A binder for this site has to solve two chemical problems at once: covering a helical surface of greasy and acidic side chains, and satisfying the charged groups and backbone amides of the loops beside it. The target is a bacterial PTS EIIB type-4 domain-containing protein, and the binder is a helical miniprotein of 81 residues.

Target sequence: MPIALYRIDDRLIHGQVVVGWGQPLELGFIVLVDDEVASSEWEQELYRMGVPPEMAVYFHTVGDAANQLAEFERNPKPGIVLVGDIGTMQRLVTASAGQVRTVNVGGVHHSPGRVGRLRYVFLTPAEEEGLKEMAAHGVDVTAQDVPSARPVPLAELLQSSPGA

Starting binder: NLLKMAEKLIKFLEKMIKEVKDGGLDEDYIKELEKLLKIVKKLKKKAKKGGDEDDEEIDDELFEIRREIIKIYRKMKKEKQ

Folding the sequences together gives this model.
Amino acid sequence: MPIALYRIDDRLIHGQVVVGWGQPLELGFIVLVDDEVASSEWEQELYRMGVPPEMAVYFHTVGDAANQLAEFERNPKPGIVLVGDIGTMQRLVTASAGQVRTVNVGGVHHSPGRVGRLRYVFLTPAEEEGLKEMAAHGVDVTAQDVPSARPVPLAELLQSSPGA
Amino acid sequence: NLLKMAEKLIKFLEKMIKEVKDGGLDEDYIKELEKLLKIVKKLKKKAKKGGDEDDEEIDDELFEIRREIIKIYRKMKKEKQ
């Protein structure tokens, strides 16, 4: 099955992913892509706590994940690929040599230097350029927090303001 | 689901506190971990009372606690080296 979603979510594995996307899409597995988490079985134990027993969880560096995308697509159920930030997704897109064709911006919450775009998306200028860079290389970038929400195209996202 | 996650975090924190005490590490780490344990126990109580509108807030707070646990772990790991 093709990977159902390549998602940027700064909370990684949480209820919105597991229940919100996992149930409607009948996801069979999660691939968490983070170089530090991939090297620490201790940290991986914490992330597994949020995953129901019927779902598999895999932890990989960016390079290992890129090399394994074809293998993940042999799974009879669809999966989700999760990264915690835009920079990590940029690295994955580059390392996968065109296999990542869509990117979901799911949650990038407020921190210093980020400008609000949606209730769930706050971006620095550098992060916005990262999204544009992926789009310039043919990646379809959309923002969508939950399956029932309207997907927001990148051009609309970069012109958006959450409050006004 | 949130109740089960809170229960697992409580057990994880209790184990971690024991390991830090047994390892003779800085007592300030134990105090931080015990503070997080109290917060998770409150969140477990909230999750038990249940209200679907509280679930997103509880999920967010449980995520923040997991992030704090990882920060403490990485700090302790660096100090052992």

Every structure and binding outcome here comes from computational prediction, not from measurement. Each mutant is built on and compared with the baseline, the best design so far. Mutations always refer to the binder.

The first mutant is F12M/G50A. Phe12, in the binder's first helix, rests against the target's Trp42, Leu46 and Met49, while the binder's Gly50 lies in a loop with no lasting target contact. The predicted hold is neither tighter nor looser, so the starting design remains the baseline. Met12 keeps Trp42 and Leu46 but loses Met49, and Ala50 stays off the interface. Another hydrophobic side chain seems an adequate substitute here.

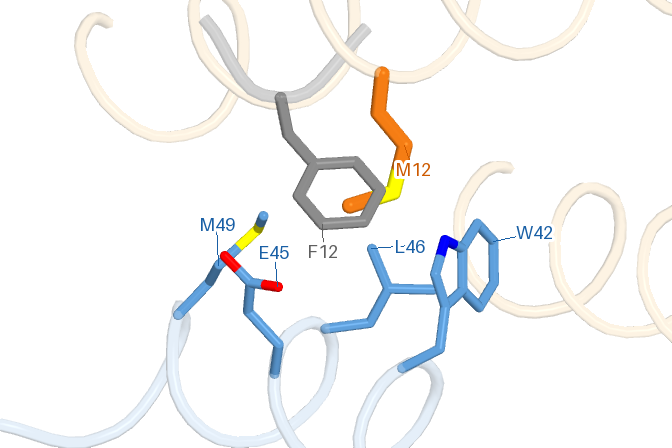
F12M beside the target's Trp42, Leu46 and Met49, with the old side chain gray, the new one orange and target residues blue. Dashes in these pictures mark polar contacts in a single prediction; some don't hold up in repeat predictions, and the text doesn't count them.

N1S replaces the binder's terminal Asn1, which has no steady partner on the target. It moves predicted binding nowhere. Ser1 is equally detached, and although the binder's Arg66 loses a hydrogen bond to the target's Ile13 backbone, there is no apparent cost.

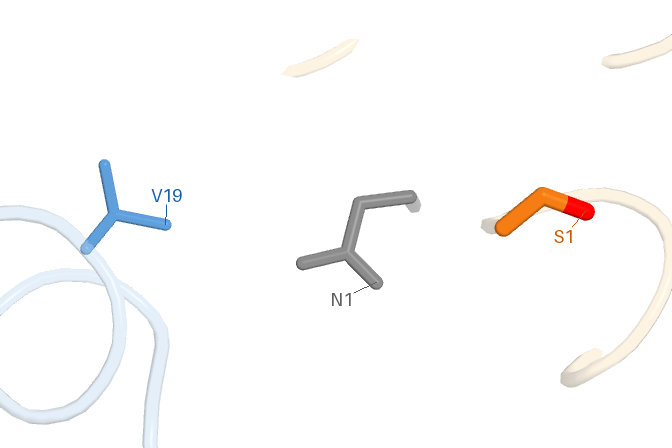
N1S, shown with the target's Val19.

D60S/R66K alters the binder's third helix, where Asp60 forms a salt bridge with the target's Arg11 and Arg66 bonds to its Ile13 backbone. All told, this mutant is predicted to bind no differently. Ser60 hydrogen-bonds to Arg11, perhaps standing in for the charge pair, while Lys66 gives up Ile13 and only grazes the target's Leu46.

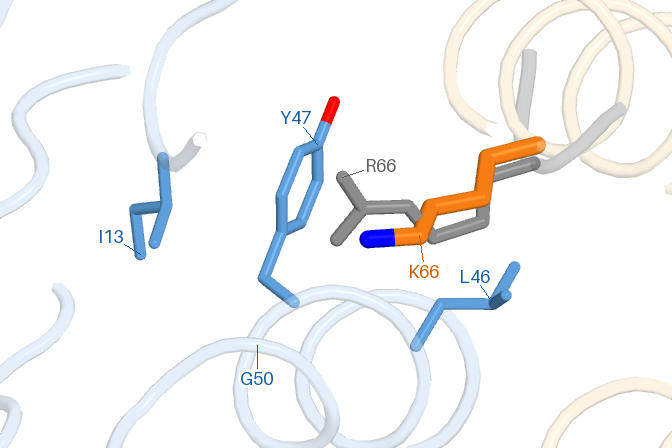
R66K near the target's Ile13, Leu46, Tyr47 and Gly50.

In L9F/R74Y, the outgoing Leu9 brushes the target's Leu46 and Met49, and Arg74 forms salt bridges with its Glu36 and Glu43. Modelled in the complex, the mutant seems no different as a binder. Phe9 settles against Met49, Tyr74 hydrogen-bonds to Glu43, and the binder's Met5 reaches the target's Gly50. Added packing may offset the lost charge pairs.

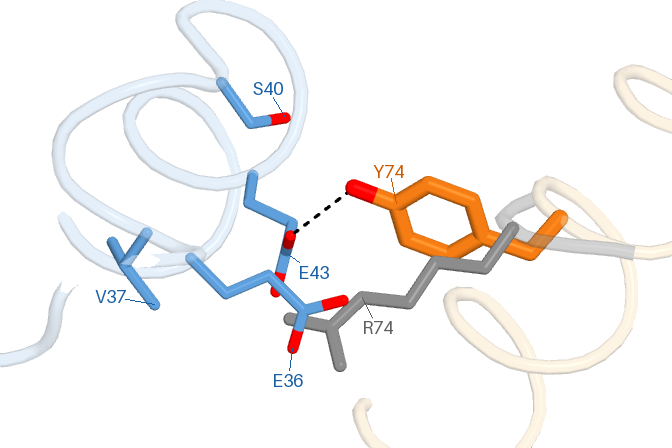
R74Y among the target's Glu36, Val37, Ser40 and Glu43.

R66F puts an aromatic ring in place of the arginine that bonds to the target's Ile13 backbone. The computed verdict is neutral. Phe66 lies against the target's Leu46 instead, apparently an even exchange of a polar contact for a hydrophobic one.

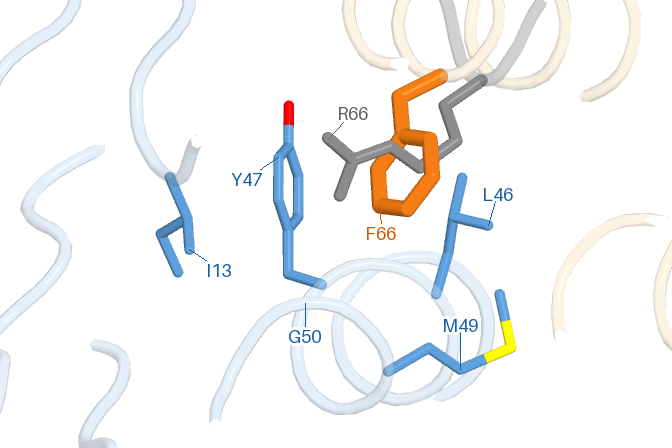
R66F with the target's Ile13, Leu46, Tyr47, Met49 and Gly50.

F12M/F63W changes Phe12, on the target's hydrophobic patch, and Phe63, which leans on the target's Arg11 from the third helix. The predicted grip is about the same. Met12 now covers the target's Trp42, Leu46 and Met49, while Trp63 finds no steady partner, suggesting that the ring at 63 contributes little.

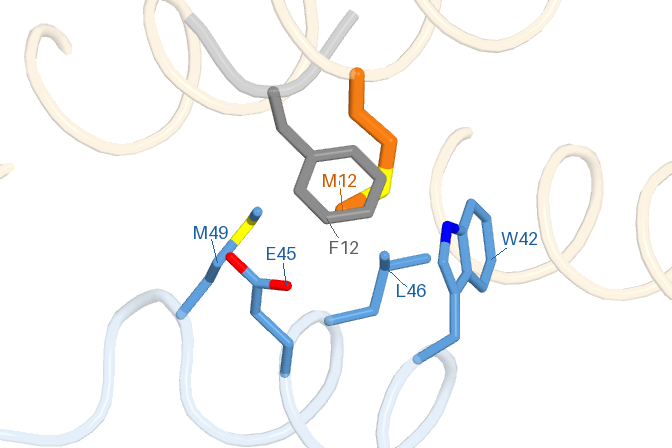
F12M against the target's Trp42, Glu45, Leu46 and Met49.

I70V trims a third-helix side chain that touches the target's Glu43, Leu46 and Tyr47. Predicted binding stays level. Val70 retains only Glu43, so the extra reach of isoleucine seems dispensable in this setting.

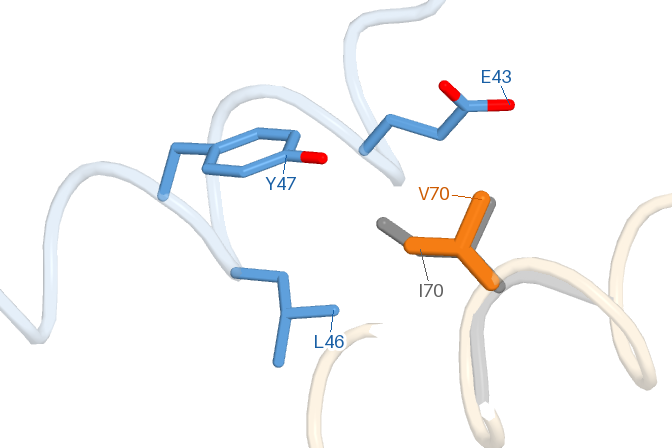
I70V facing the target's Glu43, Leu46 and Tyr47.

R66T/Y73H replaces Arg66, with its bond to the target's Ile13 backbone, and Tyr73, which lies on the target's Trp42 and Glu43. This mutant is predicted to bind far more strongly and becomes the baseline. Thr66 meets the target's Leu46, and His73 keeps Trp42. The binder's Met5 and Phe63 reach the target's Gly50, and its Arg67 bonds to the target's Arg11 backbone, although Asp60 loses its salt bridge there. Smaller side chains may let the helix seat better. Touching Leu46 is unlikely to be the whole explanation, since Phe66 does that too, and neither mutation can take the credit alone.

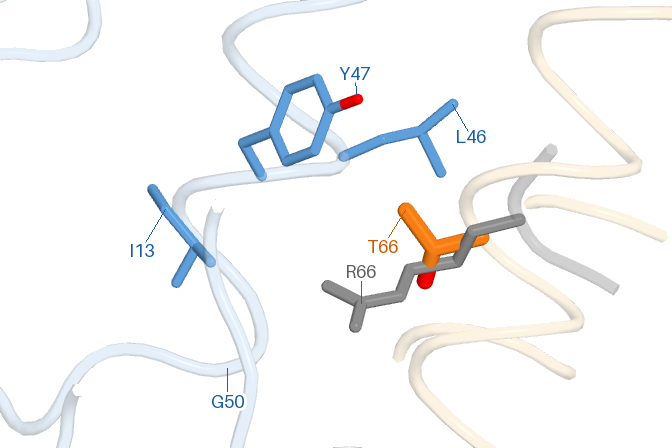
R66T near the target's Ile13, Leu46, Tyr47 and Gly50.

L9K/F12M changes neighbors on the first helix: Leu9 now rests on the target's Met49, and Phe12 spans its Trp42, Glu45, Leu46 and Met49. The modelled mutant is a much weaker binder, and the baseline stands. Lys9 scarcely reaches Met49, Met12 keeps only Trp42 and Leu46, and the binder's Arg67 loses its backbone bond. Since earlier F12M mutants are tolerated, a charge beside greasy Met49 is the likelier culprit, though the mutations may act together.

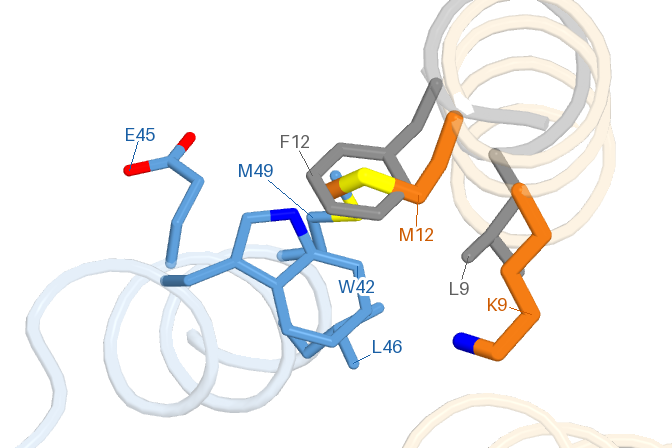
L9K and F12M beside the target's Trp42, Glu45, Leu46 and Met49.

D54F replaces a third-helix aspartate that has no stable target contact. The computed verdict is destabilizing for binding. Phe54 reaches the target's Gly15 and the binder's Asp60 regains its salt bridge, but Phe63 leaves the target's Gly50 and Arg67 loses its bond to the target's Arg11. The new ring may draw the binder into a less favorable position.

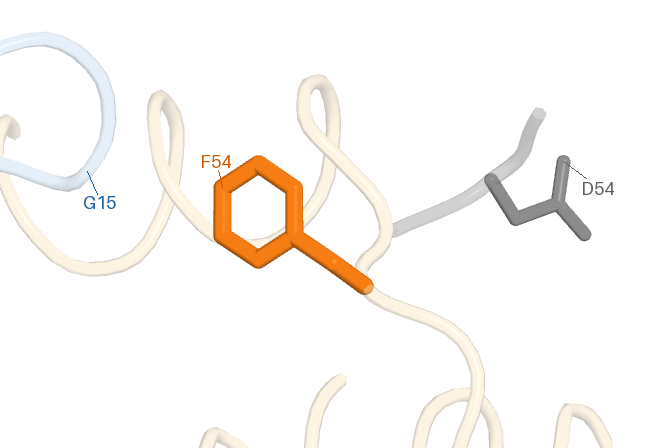
D54F near the target's Gly15, with the old binder laid onto the new pose.

M16L changes a first-helix residue lying against the target's Trp42. The predicted hold is essentially unchanged. Leu16 makes the same contact, so either hydrophobic side chain seems to suit the indole ring.

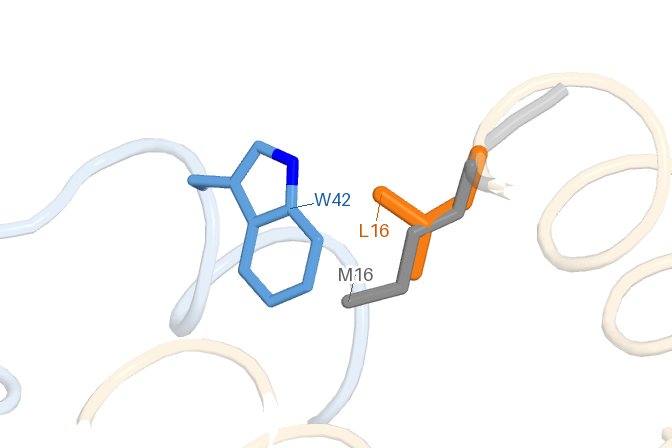
M16L next to the target's Trp42.

F63A removes a ring that, in this baseline, touches the target's Ile13, His14 and Gly50. It pushes predicted binding upward, and the mutant becomes the baseline. Ala63 nestles against the target's Arg11 and His14. The binder's Lys8 gains a hydrogen bond to the target's Met49 backbone, and its Glu56 pairs with the target's Arg119, though it also nears the like-charged Asp145. The binder's Arg67 loses its backbone bond. A methyl group plausibly allows a closer fit to the loop than either phenylalanine or tryptophan does.

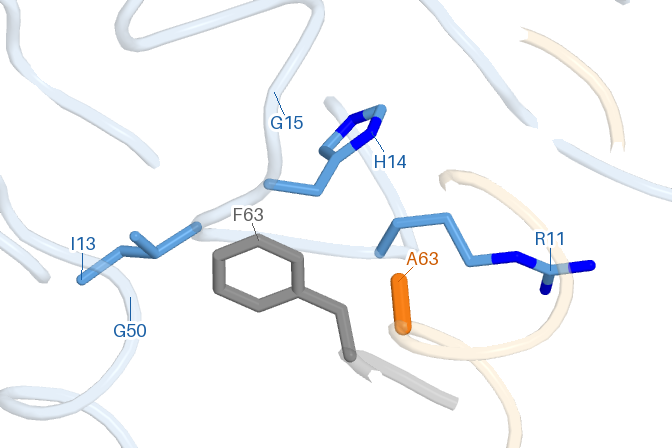
F63A among the target's Arg11, Ile13, His14, Gly15 and Gly50.

I69L reshapes a third-helix side chain touching the target's Trp42 and Leu46. Overall, the mutant is predicted to bind about as well. Leu69 keeps only Leu46, while the binder's Phe12 picks up the target's Glu45 and Asp60 loses a bond to its His109. These small shifts appear to balance.

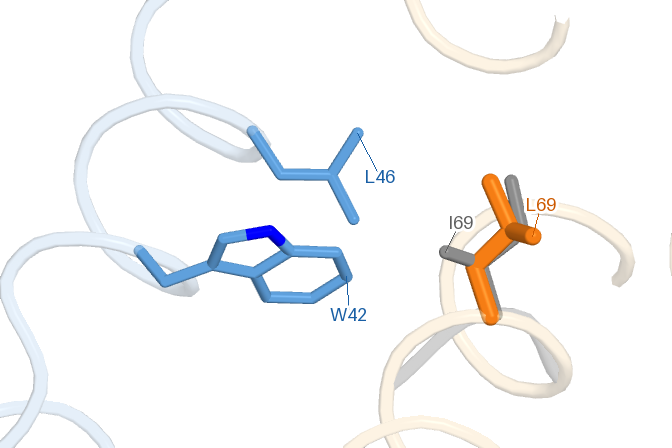
I69L beside the target's Trp42 and Leu46.

F12M/K80L changes Phe12, still on the target's Trp42, Leu46 and Met49, and Lys80, which sits off the interface near the binder's end. The modelled mutant is a weaker binder. Met12 loses Met49, Leu80 finds no partner, and the binder's Lys8 bond and Glu56 salt bridge disappear. This baseline may depend more on the ring at 12, but an indirect effect of K80L cannot be excluded.

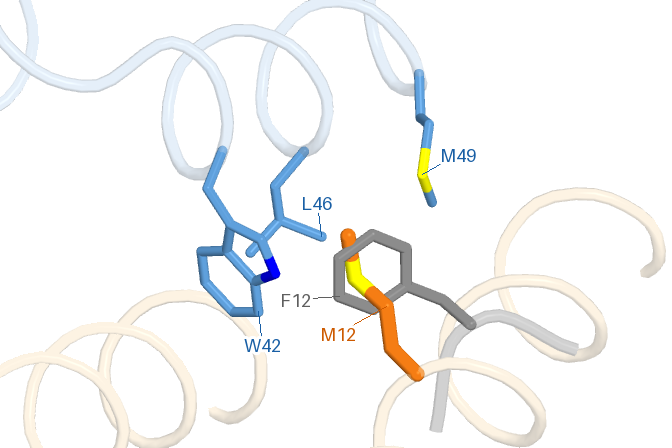
F12M with the target's Trp42, Leu46 and Met49.

L9K/F12M returns on the Ala63 baseline, where both Leu9 and Phe12 contact the target's Met49. The computed verdict is destabilizing. Neither new side chain holds Met49, the binder's Met5 and Lys8 lose contacts there too, and Glu56 parts from the target's Arg119. Uncovering that methionine probably loosens the first helix.

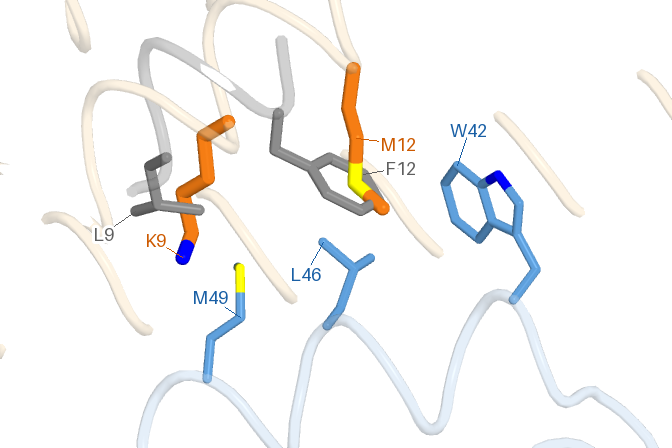
L9K and F12M near the target's Trp42, Leu46 and Met49.

D59E lengthens a third-helix aspartate that hydrogen-bonds to the target's His14 and to the backbone of its Gly15 and Gln16. The predicted hold is far looser. Glu59 keeps only Gly15, and the binder's Lys8 bond and Glu56 salt bridge are lost as well. The charge is unchanged, so the extra methylene probably carries the carboxylate past the spot where the loop's hydrogen-bond donors converge.

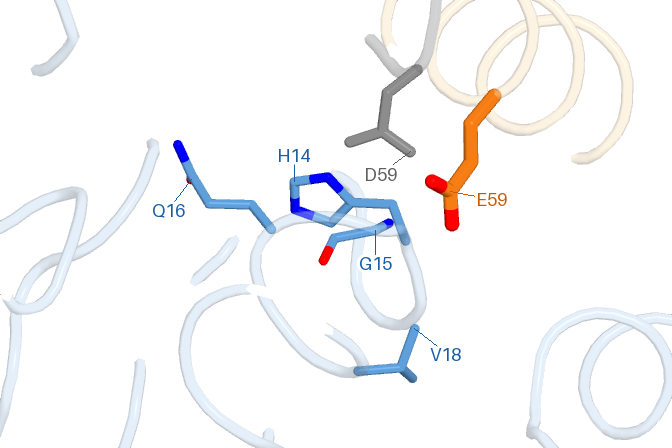
D59E at the target's His14, Gly15, Gln16 and Val18.

The best design is therefore F63A/R66T/Y73H, predicted to bind far better than the start, with a confidently modelled interface.

Final binder: NLLKMAEKLIKFLEKMIKEVKDGGLDEDYIKELEKLLKIVKKLKKKAKKGGDEDDEEIDDELAEITREIIKIHRKMKKEKQ

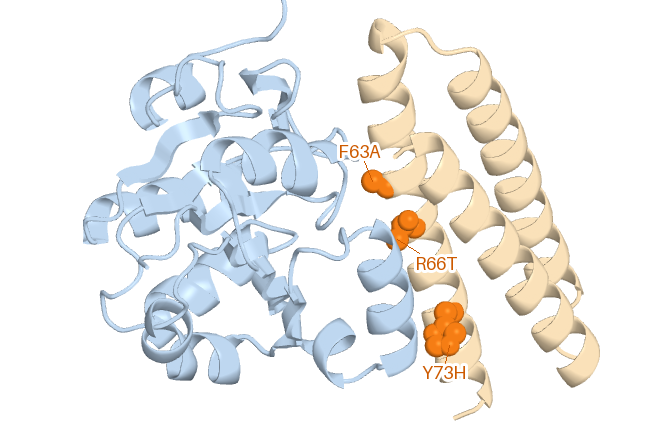
The final complex, with the target pale blue, the binder pale orange and side chains that differ from the start as orange spheres.

For this target, the predictions favor hydrophobic cover over its Trp42, Leu46 and Met49, supplied by the binder's Met5, Leu9, Phe12, Met16, Ile69 and Ile70. Conservative swaps at 16, 69 and 70 are tolerated. Along the third helix they favor a short aspartate at 59 for the target's His14 to Gln16 loop, a small residue at 63, and Thr66 together with His73. The binder's Glu56 pairs with the target's Arg119, Asp60 and Glu64 with its Arg11, and Arg74 with its Glu36 and Glu43, although the charges at 60 and 74 appear replaceable in the starting design. The predictions argue against glutamate at 59, phenylalanine at 54, and mutation pairs that strip cover from the target's Met49 in the improved designs, especially with lysine at 9.